# Reshaping an antibody against ribosomal protein S17e

The target, archaeal 30S ribosomal protein S17e: MGKAVPKGIKAKAEEIQKYFPDKVTDSFDQNKALLNSLGLPLPKTNRNLIAGFMTRKFKQAKKAAN

The starting antibody Fv, with heavy-chain and light-chain variable domains: VH: EVQLQQSGPELVKPGASVKISCKASGYTFTKSIMNWVKQSHGKSLEWIGDIYIGLGRISYNQKFKARATLTVDKSSSTAYMELRSLTSEDSAVYYCVKRSKDDPQDDGLAVWGTGTTVTVSS VL: DIVMTQSPASLAVSLGQRATISCRASKSVIFLNKNFLHWYQQKPGQPPKLLIYLASNLESGVPVRFSGSGSGTDFTLNIHPVEEEDVATYYCQHRDGPKVTFGSGTKLEIK

Numbering runs sequentially along each chain. The site is mostly helical. The light chain faces the target's Glu15, Lys18, Tyr19 and Phe20, while the heavy chain covers Pro21, Asp22 and Lys23 and reaches Ser37, Phe58, Ala61 and Lys62.

All structures and binding effects here are computed, not measured in a laboratory. Each variant is built on the best design so far, and its changes are carried forward only if it does better.

## Around the target's Pro21 to Lys23

Heavy-chain Gly54 grazes target Ala65, and the backbone of heavy-chain Asp103 hydrogen-bonds to target Lys23. Is the variant with Gly54Pro and Asp103Ile predicted to bind worse than the starting design?

Result: No, it is about equivalent. Pro54 has no lasting contact and Ile103 only brushes Lys23. A new hydrogen bond from heavy-chain Tyr52 to the target's Pro21 backbone may offset the losses.

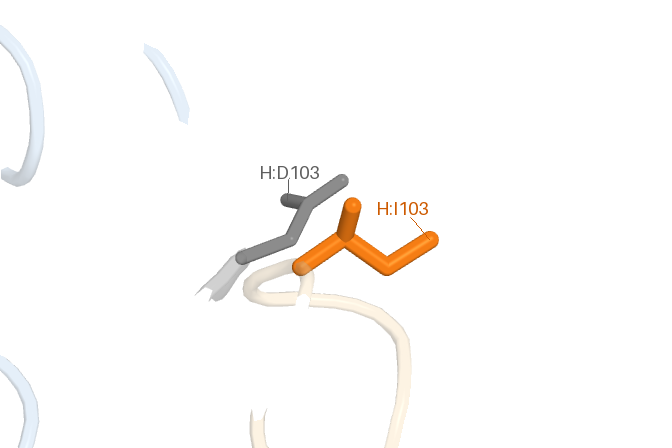
Heavy-chain Asp103Ile, with the old side chain gray and the new one orange; target residues, blue in close-ups, are too distant to appear. These views use one predicted model apiece and draw its polar contacts as dashes; the text counts only contacts that most of the models share.

Heavy-chain Tyr52 rests on target Pro21, Asp22 and Phe58, and light-chain Arg95 hydrogen-bonds to the backbone of target Tyr19. How do Tyr52Trp and Arg95Trp together change predicted affinity?

Result: They probably lower it, and the complex cannot be modelled reliably. Two bulky rings may crowd the site, but neither can be blamed alone.

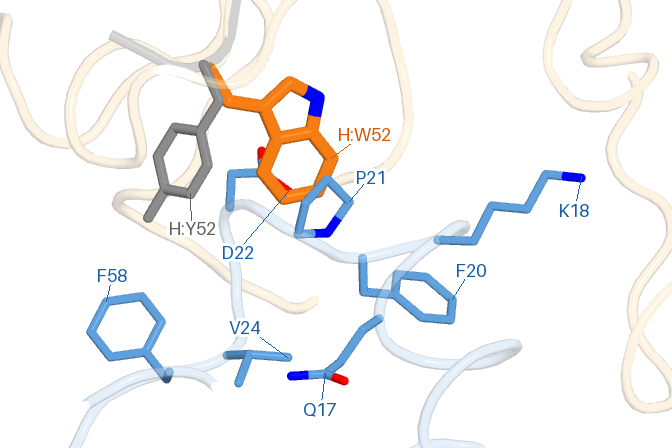
Heavy-chain Tyr52Trp, overlaid on the earlier pose, near target Pro21, Asp22 and Phe58.

Heavy-chain Lys101 skims target Lys23, which the heavy-chain Asp103 backbone also holds. True or false: Lys101Ser with Asp103Gly changes predicted binding very little.

Result: False; it improves, and both changes are kept. Gly103 retains the backbone bond, and Ser101 lightly touches target Asp22. Removing a positive charge near Lys23 may help, as may a more pliable loop.

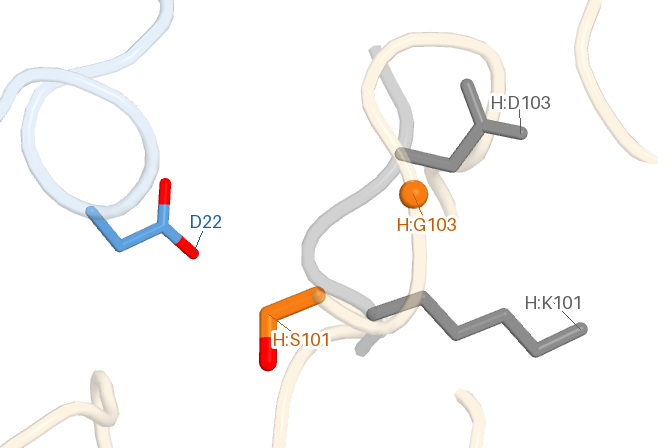
Heavy-chain Asp103Gly and Lys101Ser beside target Asp22.

## The target's Tyr19, Pro21 and Asp22

Light-chain Asp96 hydrogen-bonds to target Tyr19. Is the Asp96Met variant predicted to bind worse than the best design so far?

Result: Yes, far worse, with no dependable pose. Methionine is a poor substitute for a carboxylate as a hydrogen-bond partner, so the link to Tyr19 probably matters greatly.

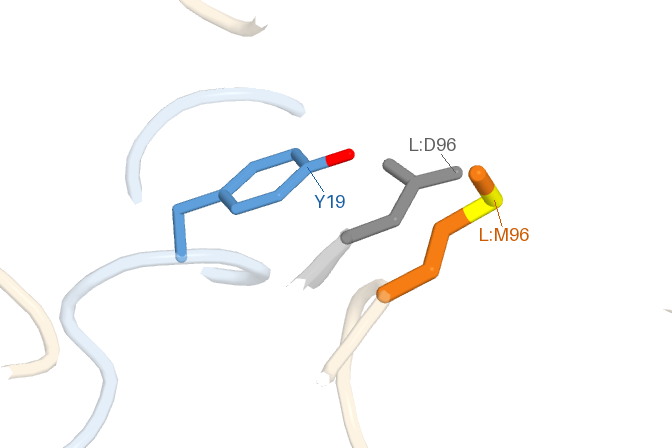
Light-chain Asp96Met beside target Tyr19.

Heavy-chain Arg57 grazes target Pro21, and heavy-chain Arg99 forms a salt bridge with target Asp22. How does combining Arg57Val and Arg99Phe affect predicted affinity?

Result: It probably lowers it, and the pose becomes uncertain. Phenylalanine cannot pair with Asp22's charge, a plausible cause, although Val57 may contribute.

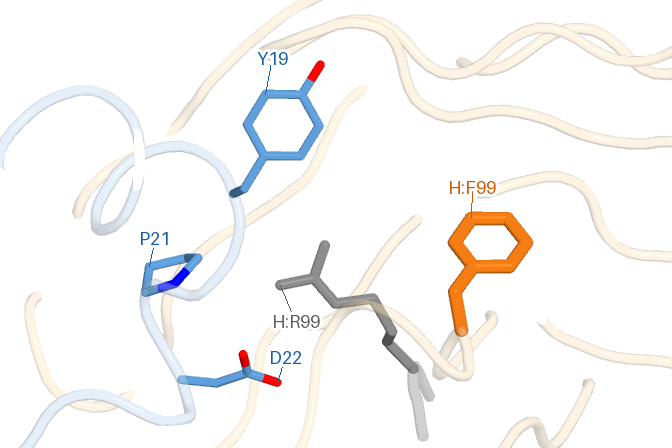
Heavy-chain Arg99Phe, overlaid on the earlier pose, near target Tyr19, Pro21 and Asp22.

Light-chain Phe31 lies across target Glu15, Ile16, Tyr19 and Phe20. True or false: Phe31Leu makes little difference to predicted binding.

Result: True. Leu31 packs only against Tyr19, but light-chain Leu32 picks up Glu15, Tyr19 and Phe20. The neighbour apparently makes up for the missing ring.

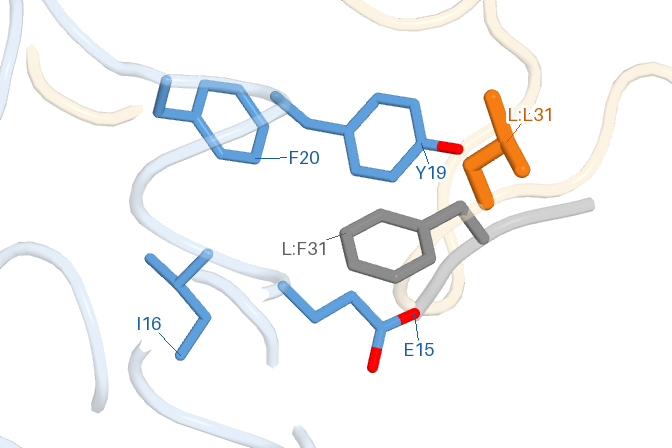
Light-chain Phe31Leu with target Glu15, Ile16, Tyr19 and Phe20.

Heavy-chain Tyr52 now sits against target Pro21 and Asp22, while light-chain Asn33 brushes target Gly39 and Pro41. Is the variant with Tyr52Val and Asn33Ser expected to bind worse?

Result: No, it is about level. Val52 still packs against Pro21, and Ser33 makes no consistent contact. A small nonpolar group seems sufficient at position 52.

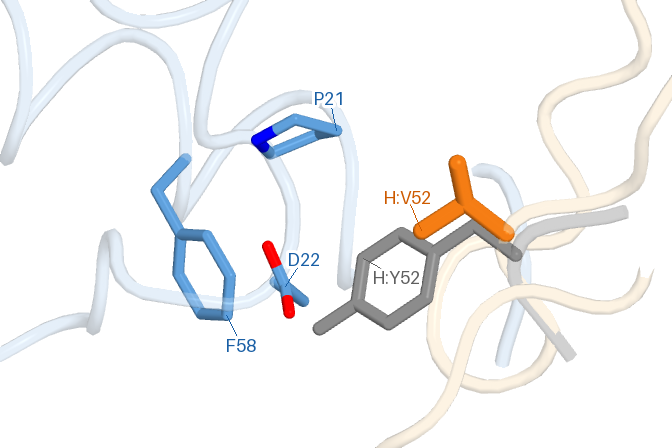
Heavy-chain Tyr52Val near target Pro21, Asp22 and Phe58.

Heavy-chain Tyr52 covers target Pro21 and Asp22, and heavy-chain Asp106 has a backbone hydrogen bond with target Lys23. What do Tyr52Trp and Asp106Asn do to predicted affinity?

Result: They probably reduce it. Trp52 touches Pro21 and target Phe58 but leaves Asp22, and Asn106 loses hold of the target. Both variants containing Trp52 fare worse, hinting at excess bulk, though each carries a second change.

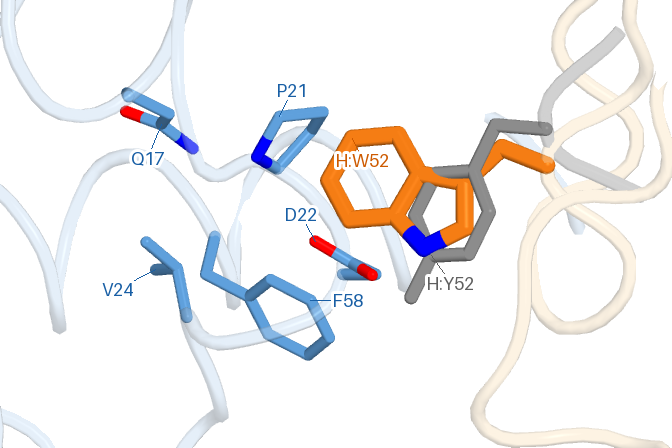
Heavy-chain Tyr52Trp among target Pro21, Asp22, Val24 and Phe58.

## The target's Glu15 to Asp22 stretch and the Phe58 patch

Heavy-chain Ser101 just reaches target Asp22, and light-chain Phe31 spans target Glu15, Ile16, Tyr19 and Phe20. True or false: Ser101Gly with Phe31Gln leaves predicted binding much the same.

Result: False; it improves greatly, and both changes are carried forward. Gly101 grazes Asp22 and target Lys23, Gln31 packs against Tyr19, and light-chain Leu32 gains Glu15, Tyr19 and Phe20. Phe31Leu produced that same shift without benefit, so these contacts do not explain the gain. Glycine's flexibility or glutamine's polarity might.

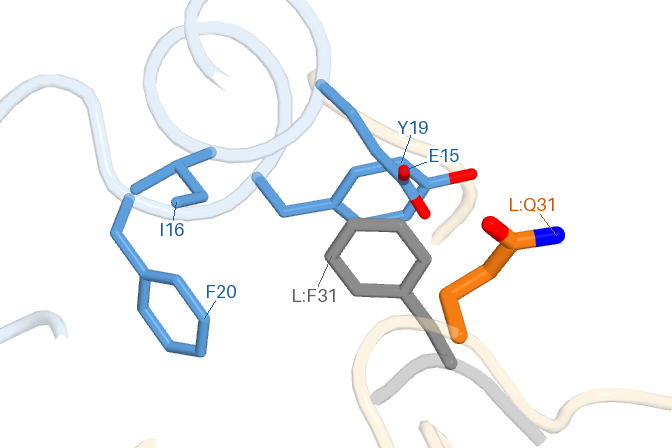
Light-chain Phe31Gln with target Glu15, Ile16, Tyr19 and Phe20.

Heavy-chain Leu55 nestles against target Phe58, Ala61 and Lys62, and light-chain Gly97 skims target Lys18 and Tyr19. Is the variant with Leu55Ala and Gly97Arg predicted to bind worse?

Result: Yes, much worse, and no trustworthy pose emerges. Alanine offers less nonpolar surface, while arginine brings bulk and positive charge near Lys18. Either could be responsible.

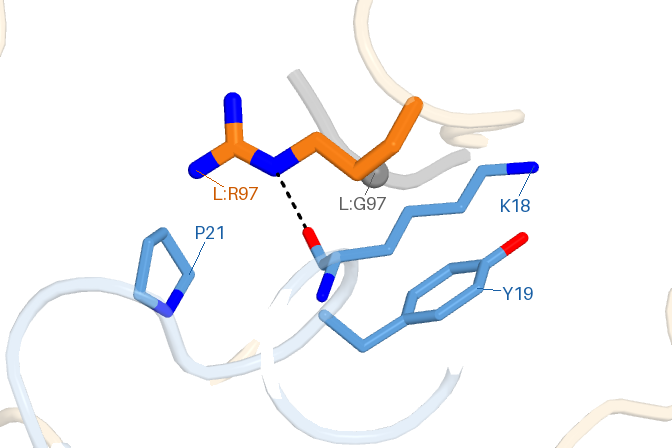
Light-chain Gly97Arg near target Lys18, Tyr19 and Pro21.

Light-chain Gln31 leans on target Tyr19. How does Gln31His change predicted affinity?

Result: It probably raises it, and His31 is kept. Histidine both packs against Tyr19 and hydrogen-bonds to it. A compact polar ring seems well matched to tyrosine, which offers an aromatic surface and a hydroxyl.

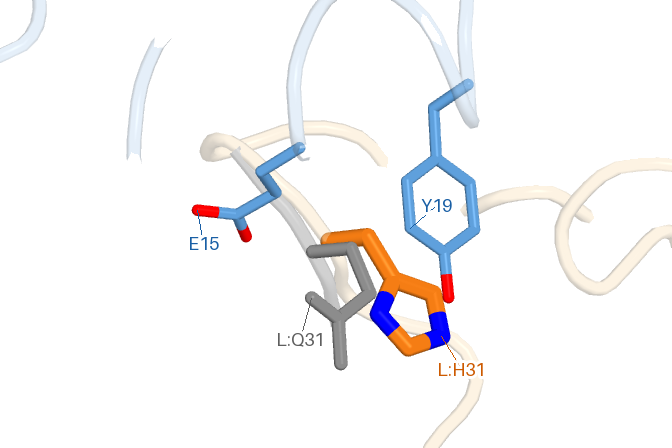
Light-chain Gln31His beside target Glu15 and Tyr19.

Heavy-chain Leu55 contacts target Phe58, Ala61 and Lys62. True or false: Leu55Phe has little effect on predicted binding.

Result: False; it deteriorates. Phe55 keeps those partners and adds target Ala65, but heavy-chain Arg99 stops packing against target Pro21, and heavy-chain Asp106 replaces Gly101 in a backbone bond to target Lys23. The larger ring may nudge the heavy chain out of its favored position.

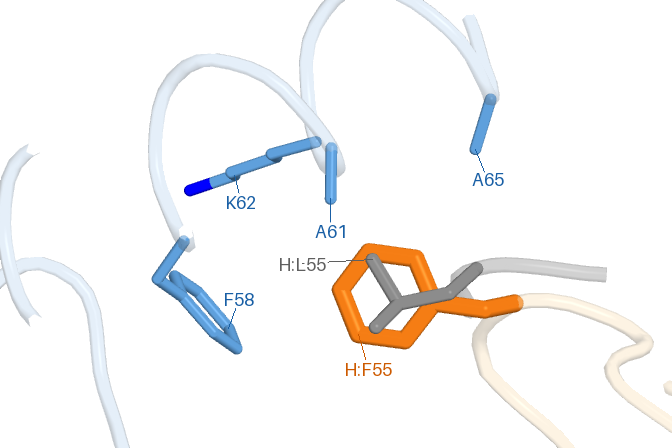
Heavy-chain Leu55Phe against target Phe58, Ala61, Lys62 and Ala65.

## Polar contacts at the target's Asp22 and Tyr19

Heavy-chain Arg99 packs against target Pro21 and pairs with target Asp22, while light-chain Asp96 hydrogen-bonds to target Tyr19. Is the variant with Arg99His and Asp96Gly expected to bind worse?

Result: Yes, by a wide margin, and its pose is unreliable. Histidine is shorter than arginine and mostly neutral, and glycine has no side chain, so both polar links are probably lost.

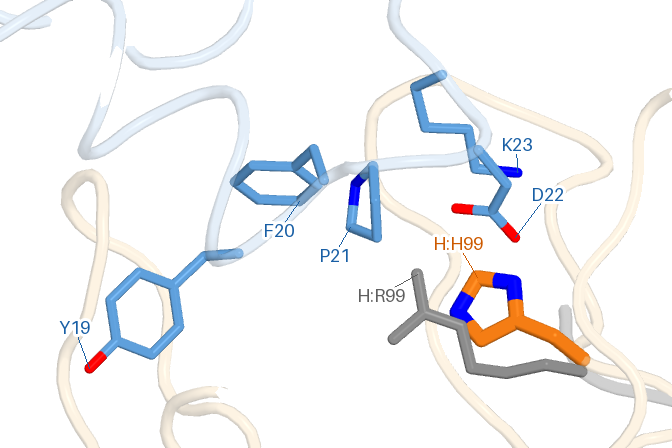
Heavy-chain Arg99His, overlaid on the earlier pose, near target Tyr19, Pro21, Asp22 and Lys23.

Heavy-chain Arg99 holds target Pro21 by packing and Asp22 by charge. How does Arg99Tyr alone change predicted affinity?

Result: It probably lowers it. Tyr99 only brushes Asp22, and new packing of heavy-chain Pro104 against target Leu34 and Ser37 fails to compensate. This single change points to the salt bridge's value, consistent with the phenylalanine and histidine variants.

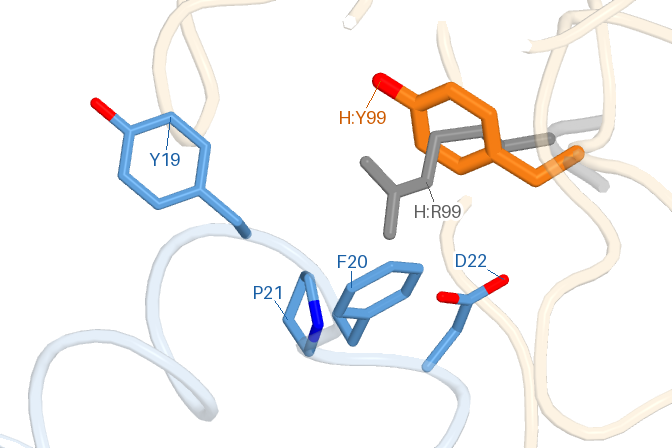
Heavy-chain Arg99Tyr near target Tyr19, Phe20, Pro21 and Asp22.

Light-chain His31 packs against and hydrogen-bonds to target Tyr19, whereas light-chain Val100 has no regular target contact. True or false: His31Thr with Val100Thr barely alters predicted binding.

Result: False; it weakens. Thr31 touches Tyr19 and target Glu15 without the hydrogen bond, and Thr100 stays clear of the target. Light-chain Asp96 gains a salt bridge with target Lys18, but the lost Tyr19 bond may count for more. An indirect effect of Thr100 remains possible.

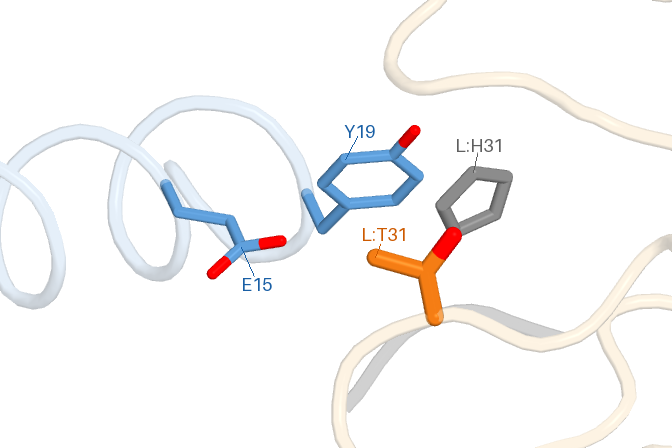
Light-chain His31Thr beside target Glu15 and Tyr19.

Light-chain His31 engages target Tyr19, and light-chain Asn33 now hydrogen-bonds to the backbone of target Leu38 and Gly39. Is the variant with His31Trp and Asn33Phe predicted to bind worse?

Result: Yes, far worse. Trp31 hydrogen-bonds to target Glu15 and covers Glu15, Ile16, Tyr19 and Phe20, but the bond to Tyr19 disappears and light-chain Leu32 loses Glu15 and Ile16. Phe33 merely grazes target Pro41. The added bulk apparently cannot replace the lost hydrogen bonds, though the two changes cannot be separated.

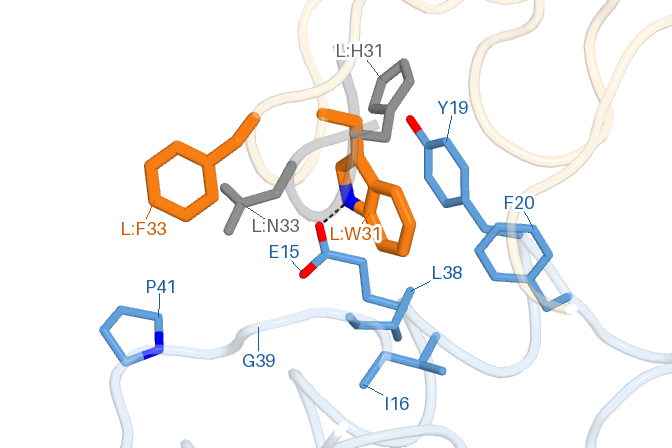
Light-chain His31Trp and Asn33Phe near target Glu15, Tyr19, Leu38 and Gly39.

## What this target wants from a binder

The best design overall carries heavy-chain Lys101Gly and Asp103Gly and light-chain Phe31His. It is predicted to bind far better than the start, with a confidently modelled interface.

Its sequence: VH: EVQLQQSGPELVKPGASVKISCKASGYTFTKSIMNWVKQSHGKSLEWIGDIYIGLGRISYNQKFKARATLTVDKSSSTAYMELRSLTSEDSAVYYCVKRSGDGPQDDGLAVWGTGTTVTVSS VL: DIVMTQSPASLAVSLGQRATISCRASKSVIHLNKNFLHWYQQKPGQPPKLLIYLASNLESGVPVRFSGSGSGTDFTLNIHPVEEEDVATYYCQHRDGPKVTFGSGTKLEIK

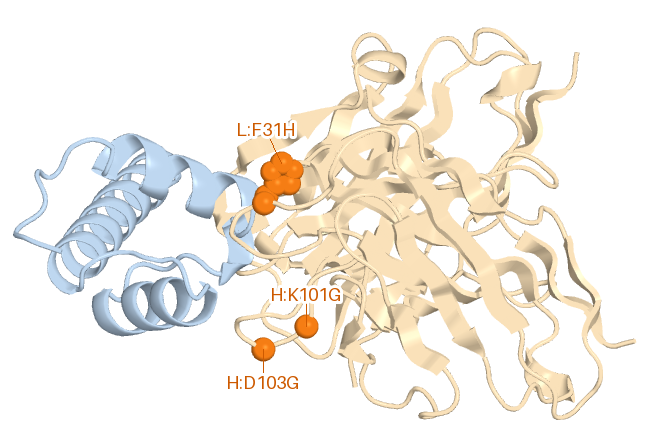
The final complex, with the target pale blue, the binder pale orange and the side chains that differ from the start as orange spheres.

The predictions favor surrounding target Tyr19 with hydrogen-bond partners: light-chain Asp96, His31 and, at the target's backbone, Arg95. Nonpolar light-chain Leu32 and Phe36 pack alongside, and Asn33 suits the backbone of target Leu38 and Gly39.

On the heavy chain, they favor a long, positive Arg99 opposite target Asp22 and a medium-sized nonpolar Leu55 on the Phe58 patch. Glycines at 101 and 103, whose backbones bond to target Lys23, also fare well, although neither was tested alone. Position 52 appears to accept tyrosine or valine against target Pro21 or Asp22.

The predictions argue against giving up the salt bridge to target Asp22 or the hydrogen bonds to Tyr19. They also disfavor phenylalanine at heavy-chain 55 and, less certainly, tryptophan at heavy-chain 52 or light-chain 31. At this site, touching more of the target is no guarantee of better predicted binding.